Researcher: How can an antibody cover exposed nonpolar side chains while satisfying the charged and amide groups beside them? That is the problem at this site on the SCP2 sterol-binding domain-containing protein of an Actinomycetes bacterium.

Target: MFVAESAREFFEELPGRIDPGRTRGTTASYRFDVDGAGSWRVELDNGDVRVSESESAAAADCVIQASEDTFMKIVRGEQNPATAYMLGKVKAKGDTGLALRLRDLFA

Starting Fv: VH: EVKLVESGGGLVQPGGSLRLACATSGFTFSNSLMSWVRQPPGKALEWLGFIVINDGEVTTEYSASVKGRFTISRDNSQSSLYLQMNTLRAEDSATYYCAREDGELGPFLEYWGQGTLVTVSA VL: DIVMTQSPSSLAVSAGEKVTMNCKSSQSLYNSLFGMPFLAWYQQKPGQSPKLLIYWADRRASGVPDRFTGSGSGTDFALTISSVQAEDLAVYYCKQVTIKSTFGGGTKLEIK

Co-folded model of the target and the binder:
């Protein structure tokens, strides 16, 4: 398990860290708007994972928005994402039923 | 082990004020969501509010029944949570509990103190 | 505010019997972001503080015996005890979790 120091580092290393078995059966696109750091697109295609830097207007099935500090705490396991959402620290739109699948990606 | 201990309960007249404390130990106090819950004798539990501190940013929320009269605060140097109760009424008589989320389960109250009794006598 | 209604208000059963108690919310607790309801069940034994029993509507908290099962979705939730034991004497509360949480009125379980 790697410990990223920034959102950019996290997304740069993500394709090499994701277990293809965890993404089998899923075809979805996510956009992460990490305030203060940038936007990234994660595309899942039945075991294939592509991550790229994205423009904030680019379409995706699910769009997740958080500050870099909140994002990094969630990634590190220091902040529960359901609690962060309840507090308004994480915002999501689109097919938000996909958001729980994100925990499998970051494990 | 995680431990929460409430104190400061007692008798108070209507219109009075009282400050409850919740001493905590056995966990990292910062970034946890903590709540106050009360229970009038023989009645149901009532959620009162929460406080959470994320990176120095304080978020609180209160039930309508106590908003404007009660204030939740915390002192990280003493690992303590407080409930300041002002303009007390007879219906505020209850056992008051502090409680804390586990952090891994979500915003569910895993840890509870033993409670402290507040009696507001007319 | 979301109103949580529990039924029945009380019941008495013999040890070993199966019990189901219900919790109904005034608004759907469906959460499209997580796919699981923000709903918990708490057990409060006489003279004791409440104890988390079930979270996310159907997940048992640490140390909770298998006889306790949570179920339901939307507005209708249930707690089932498959074989009631003497130590299950308690009041059971459901609670929805939003920025302004609310408890139900409780169901008192007695053992004959």

Modeller: Every structure and binding effect here is computed, not measured. Numbering is sequential along each chain, and residues without a VH or VL label are the target's. Each variant is compared with the template, the best design so far.

Researcher: What does VH E101F+E104I with VL F38L do?

Modeller: It is less likely to bind, by the model, and has no reliable pose. Originally, VH Glu101 in CDR-H3 hydrogen-bonds to Thr83, VH Glu104 grazes Asn80, and VL Phe38 in CDR-L1 rests on Ala82. Phenylalanine cannot make that hydrogen bond, which may contribute.

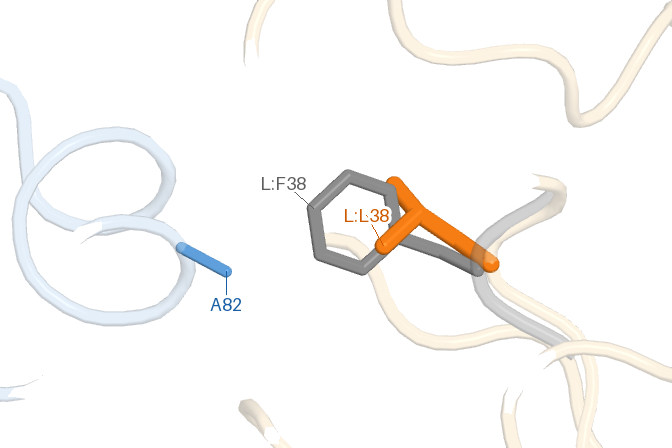
VL F38L near Ala82, overlaid on the earlier pose, with the old side chain gray, the new orange and target residues blue. Only one of the repeated predictions is pictured each time, with dashes for its possible hydrogen bonds; the text follows the consensus of the predictions, so the two can differ.

Researcher: And VH V52W with VL M36F?

Modeller: Predicted binding is essentially unchanged. In CDR-H2, VH Trp52 extends valine's Leu87 contact to Gln79 and Lys89, but VL positions 34 and 36 both lose Leu100. Gain and loss may cancel.

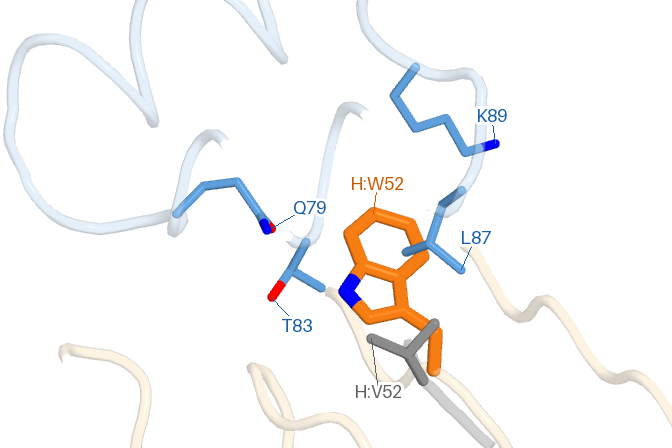
VH V52W with Gln79, Thr83, Leu87 and Lys89.

Researcher: VL S32K+L33I, in CDR-L1?

Modeller: The model finds it about as likely to bind. VL position 32 loses its backbone hydrogen bond to Thr96. VL Ile33 keeps only Ala92 of leucine's partners, dropping Tyr85 and Ala99, so this edge seems tolerant.

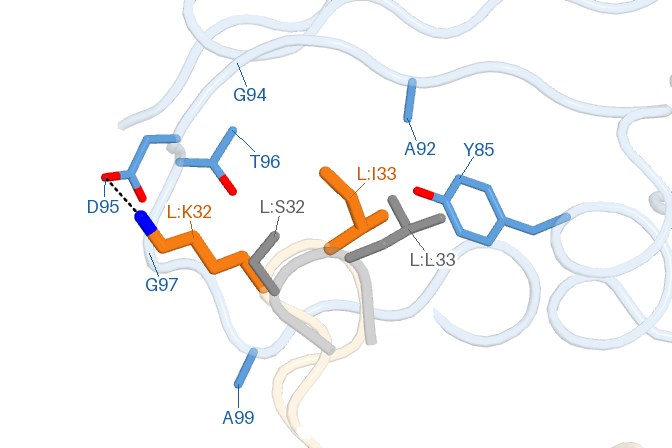
VL S32K+L33I with Tyr85, Ala92, Thr96 and Ala99.

Researcher: What about VH L33V+E101W?

Modeller: Again, no real change is predicted. VH position 33, in CDR-H1, only brushes the target either way. VH Trp101 trades the Thr83 hydrogen bond for packing on Met86, so nonpolar contact can perhaps compensate.

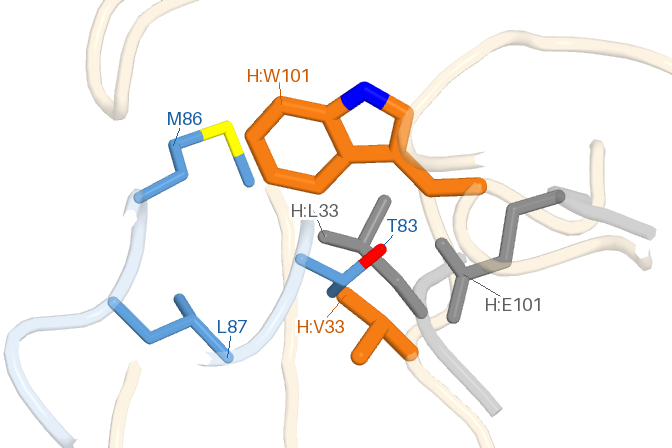
VH L33V+E101W with Thr83, Met86 and Leu87.

Researcher: VL V97L+T98V, in CDR-L3?

Modeller: That variant is far less likely to bind, by the model, with no dependable pose. Both original residues merely skim Met86, so contacts do not explain it; the loop's shape might be disturbed.

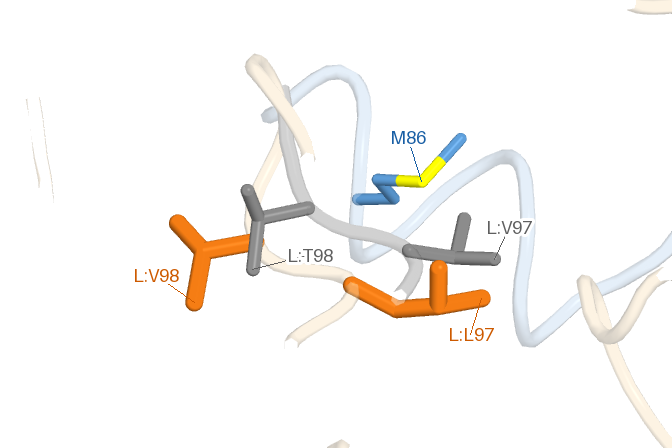
VL V97L+T98V beside Met86.

Researcher: VH T28D with VL L33I?

Modeller: The model rates it more likely to bind, and it becomes the template. VL Ile33 now lies on Tyr85 and Thr96. In CDR-H1, VH Asp28 approaches like-charged Glu78, hardly an attraction, where threonine had no steady contact. However, VH Asn31 gains Lys73 and Glu78, and the VH Ile53 backbone bonds to Lys73, so the benefit may be indirect.

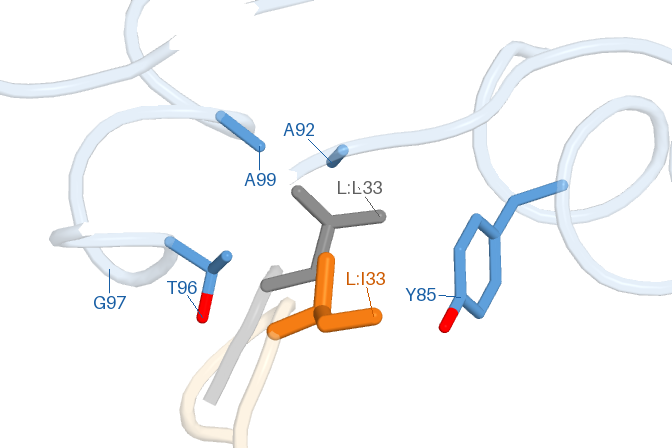
VL L33I with Tyr85, Ala92, Thr96 and Ala99.

Researcher: Next, VH N31E with VL S32K?

Modeller: Binding becomes less likely, by the model. VH Glu31 forms a salt bridge with Lys73, and VL Lys32 gains packing on Thr96. But asparagine's Glu78 hydrogen bond disappears, as do backbone bonds from VH Ile53 and Asp55. A neutral amide plausibly suits these mixed charges better.

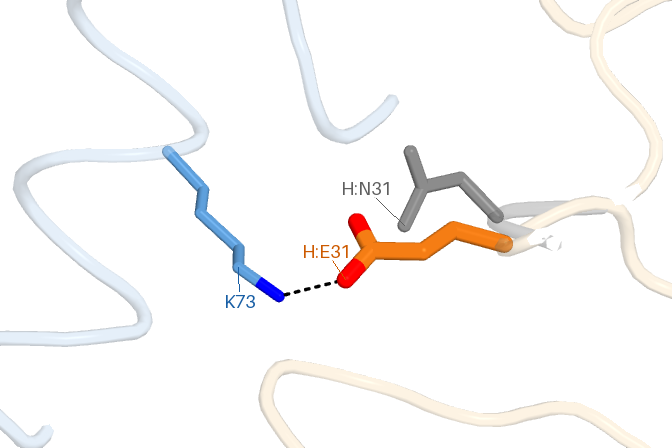
VH N31E by Lys73, with the old binder overlaid on the new pose.

Researcher: VL I33V+I99M?

Modeller: The prediction stays about level. VL Val33 retains Tyr85 and Thr96, and VL Met99 in CDR-L3 retains Met86 and Leu87. Both positions apparently accept other nonpolar shapes.

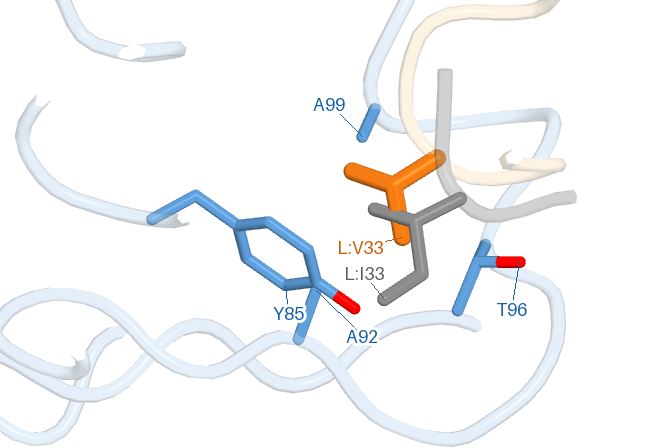
VL I33V with Tyr85, Ala92, Thr96 and Ala99.

Researcher: VH E104R with VL I99L?

Modeller: This pair is more likely to bind, by the model, and is carried forward. Where glutamate grazed Asn80, VH Arg104 packs against Met1 and Gly77 and hydrogen-bonds to the Arg76 backbone. VL Leu99 keeps Met86 and Leu87. Arginine's reach and hydrogen-bond donors offer an explanation, though neither substitution is isolated.

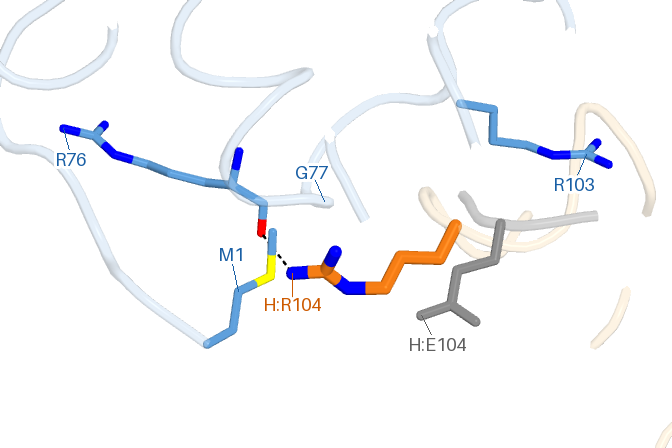
VH E104R with Met1, Arg76 and Gly77.

Researcher: VH F50Y+D55T, in CDR-H2?

Modeller: The predicted chance of binding falls steeply. VH Tyr50 hardly reaches Leu87, which phenylalanine packed against. VH Thr55 touches Asp69 but lacks aspartate's bonds to it and Ser67, and VH Asn31 loses Glu78. The loop may sit differently.

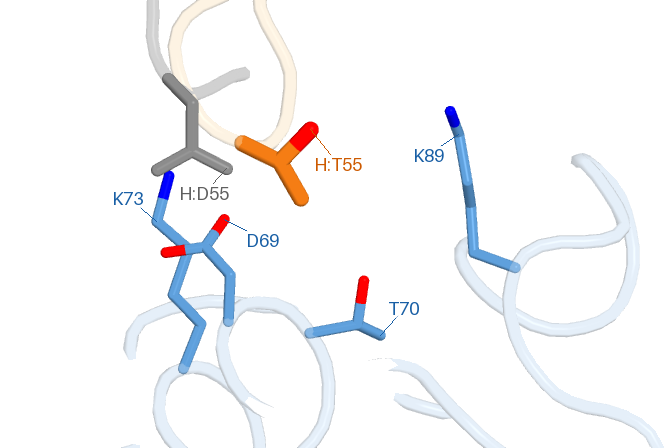
VH D55T with Asp69, Thr70, Lys73 and Lys89, the old binder overlaid on the new pose.

Researcher: And VH F50M+D55N?

Modeller: By the model, it is less likely to bind. VH Asn55 removes a like-charge pairing and hydrogen-bonds to Asp69, Thr70 and Lys73, yet VH Met50 loses Leu87, and VH Asn31 again loses Glu78. Weakened nonpolar packing could outweigh the new bonds.

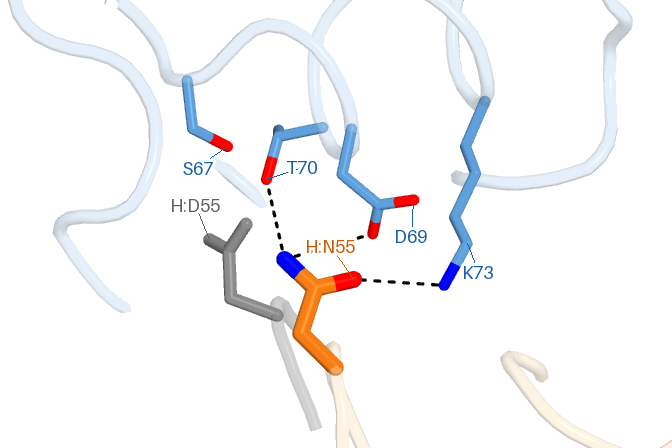
VH D55N with Ser67, Asp69, Thr70 and Lys73.

Researcher: VL I33P+M36I?

Modeller: The model makes binding much less likely. VL Pro33 keeps Tyr85 but loses Thr96, VL Ile36 lacks methionine's Leu100 contact, and VH Asn31 loses both partners. Proline restricts the backbone and may reshape CDR-L1.

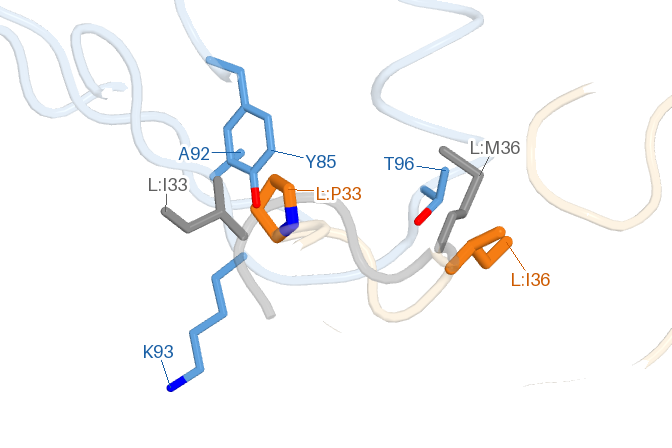
VL I33P+M36I with Tyr85, Ala92 and Thr96, the old binder overlaid on the new pose.

Researcher: VH N54M+T59S with VL V97A?

Modeller: It is more likely to bind, by the model, and replaces the template. In CDR-H2, VH Met54 gives up asparagine's hydrogen bonds to Thr70 and Gln79 to nestle among Gln79, Thr83, Ala84, Leu87 and Lys89. VH Ser59 still meets Leu87, and VL Ala97 still skims Met86. A flexible nonpolar chain seems to suit that hollow, but the three substitutions share the credit.

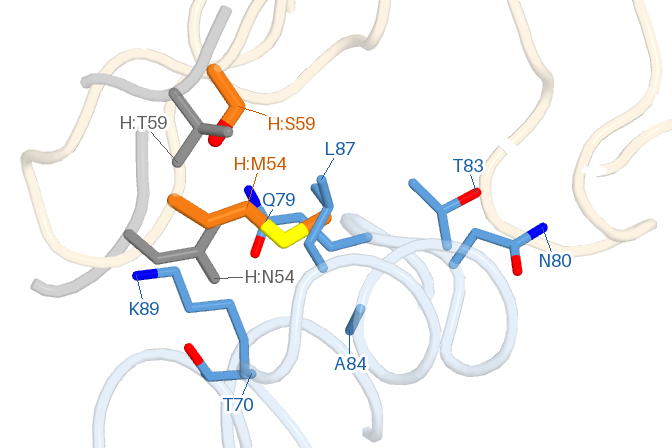
VH N54M+T59S with Gln79, Thr83, Ala84, Leu87 and Lys89.

Researcher: VH D55N+L105M?

Modeller: Predicted binding is less likely. VH Asn55 preserves the Ser67 and Thr70 bonds, while VH Met105 in CDR-H3 loses leucine's faint Asn80 contact. VH Ile53 loses its backbone bond to Gln79, and VH Met54 leaves Thr83, perhaps offsetting any relief of repulsion from Asp69.

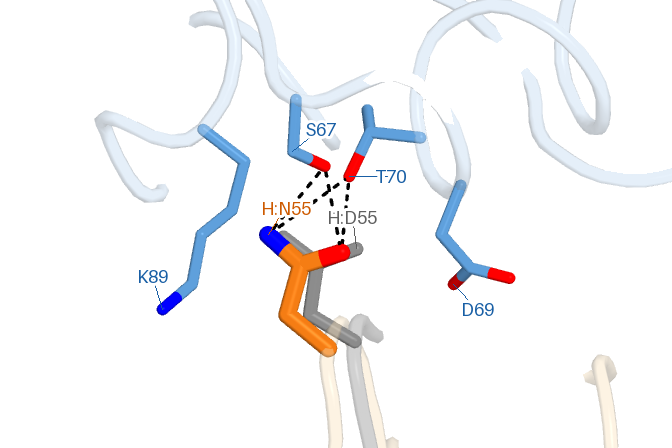
VH D55N with Ser67, Asp69, Thr70 and Lys89.

Researcher: VH D55E+E57N+S59K?

Modeller: This is less likely to bind, the model says. The Lys89 salt bridge passes from VH position 57 to VH Glu55, while VH Asn57 makes no lasting contact. VH Lys59 gives up Leu87 and approaches Lys89, probably an unfavorable pairing of positive charges.

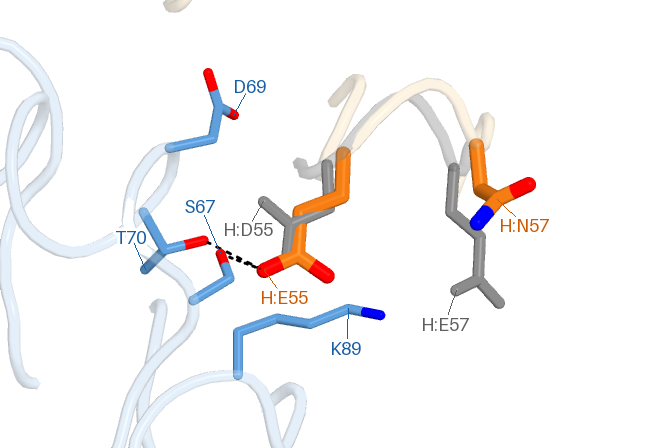
VH D55E+E57N with Ser67, Asp69, Thr70 and Lys89.

Researcher: VH D55G+G103T with VL S32A?

Modeller: The modelled likelihood hardly moves. VH Gly55 forfeits aspartate's hydrogen bonds. In CDR-H3, VH Thr103 turns glancing contacts into a bond to the Gly77 backbone and packing on Glu78 and Gln79, but VH Arg104 loses Arg76 and Gly77. VL position 32 still grazes Thr96. The exchanges may balance.

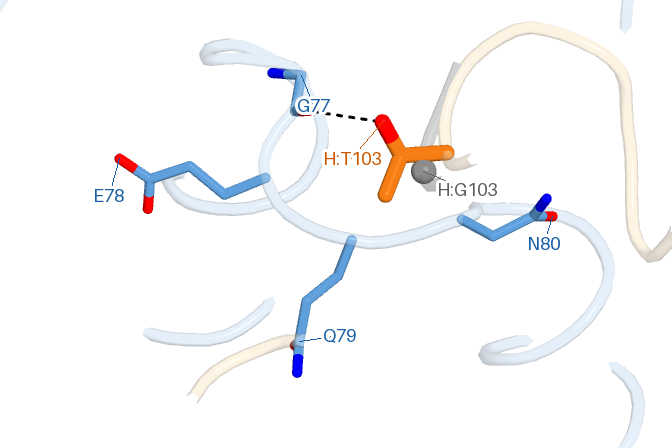
VH G103T with Gly77, Glu78, Gln79 and Asn80.

Researcher: VH E101H with VL M36L+F38Y?

Modeller: It is far less likely to bind, by the model. VH His101 loses glutamate's bonds to Asn80 and Thr83 without the packing that tryptophan supplied, a possible cause. VL Tyr38 keeps Ala82 and Met86 and adds a bond to the Ala82 backbone. VL position 36 has no steady contact either way.

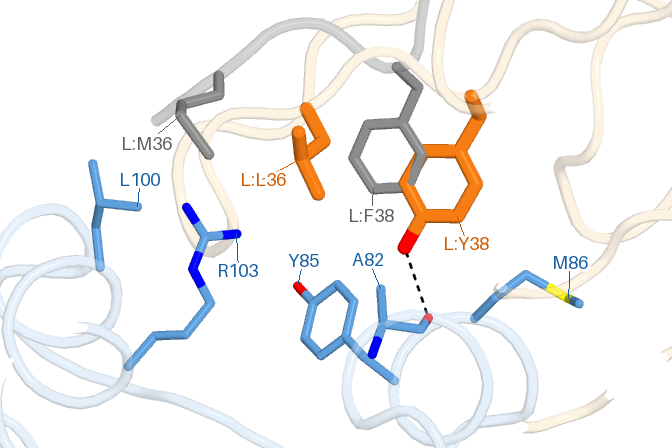
VL M36L+F38Y with Ala82, Tyr85, Met86 and Leu100.

Researcher: Which design comes out best?

Modeller: The one carrying VH T28D+N54M+T59S+E104R and VL L33I+V97A+I99L. By the model it is far more likely to bind than the start, with moderate confidence in its interface.

Final Fv: VH: EVKLVESGGGLVQPGGSLRLACATSGFDFSNSLMSWVRQPPGKALEWLGFIVIMDGEVSTEYSASVKGRFTISRDNSQSSLYLQMNTLRAEDSATYYCAREDGRLGPFLEYWGQGTLVTVSA VL: DIVMTQSPSSLAVSAGEKVTMNCKSSQSLYNSIFGMPFLAWYQQKPGQSPKLLIYWADRRASGVPDRFTGSGSGTDFALTISSVQAEDLAVYYCKQATLKSTFGGGTKLEIK

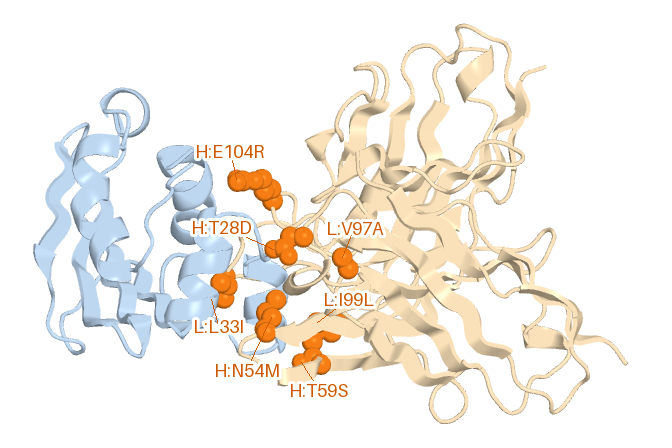
The final complex, target pale blue and binder pale orange, with side chains that differ from the start as orange spheres.

Researcher: So what does this target want?

Modeller: The predictions favor nonpolar cover over the helix from Pro81 to Leu87: aromatics at VL 34, 38 and 56, aliphatic chains at VL 33 and 99, VH Pro107, and flexible VH Met54. Around that, they favor polar partners: VH Asn31 for Lys73, VH Asp55 for Ser67 and Thr70, VH Glu57 for Lys89, VH Glu101 for Asn80 and Thr83, and VH Arg104 for the Arg76 backbone.

They disfavor variants with proline at VL 33, lysine at VH 59, replacements for VH Phe50, or VL V97L+T98V, although each comes from combined substitutions. An added salt bridge or hydrogen bond does not guarantee a better prediction when neighboring contacts are lost.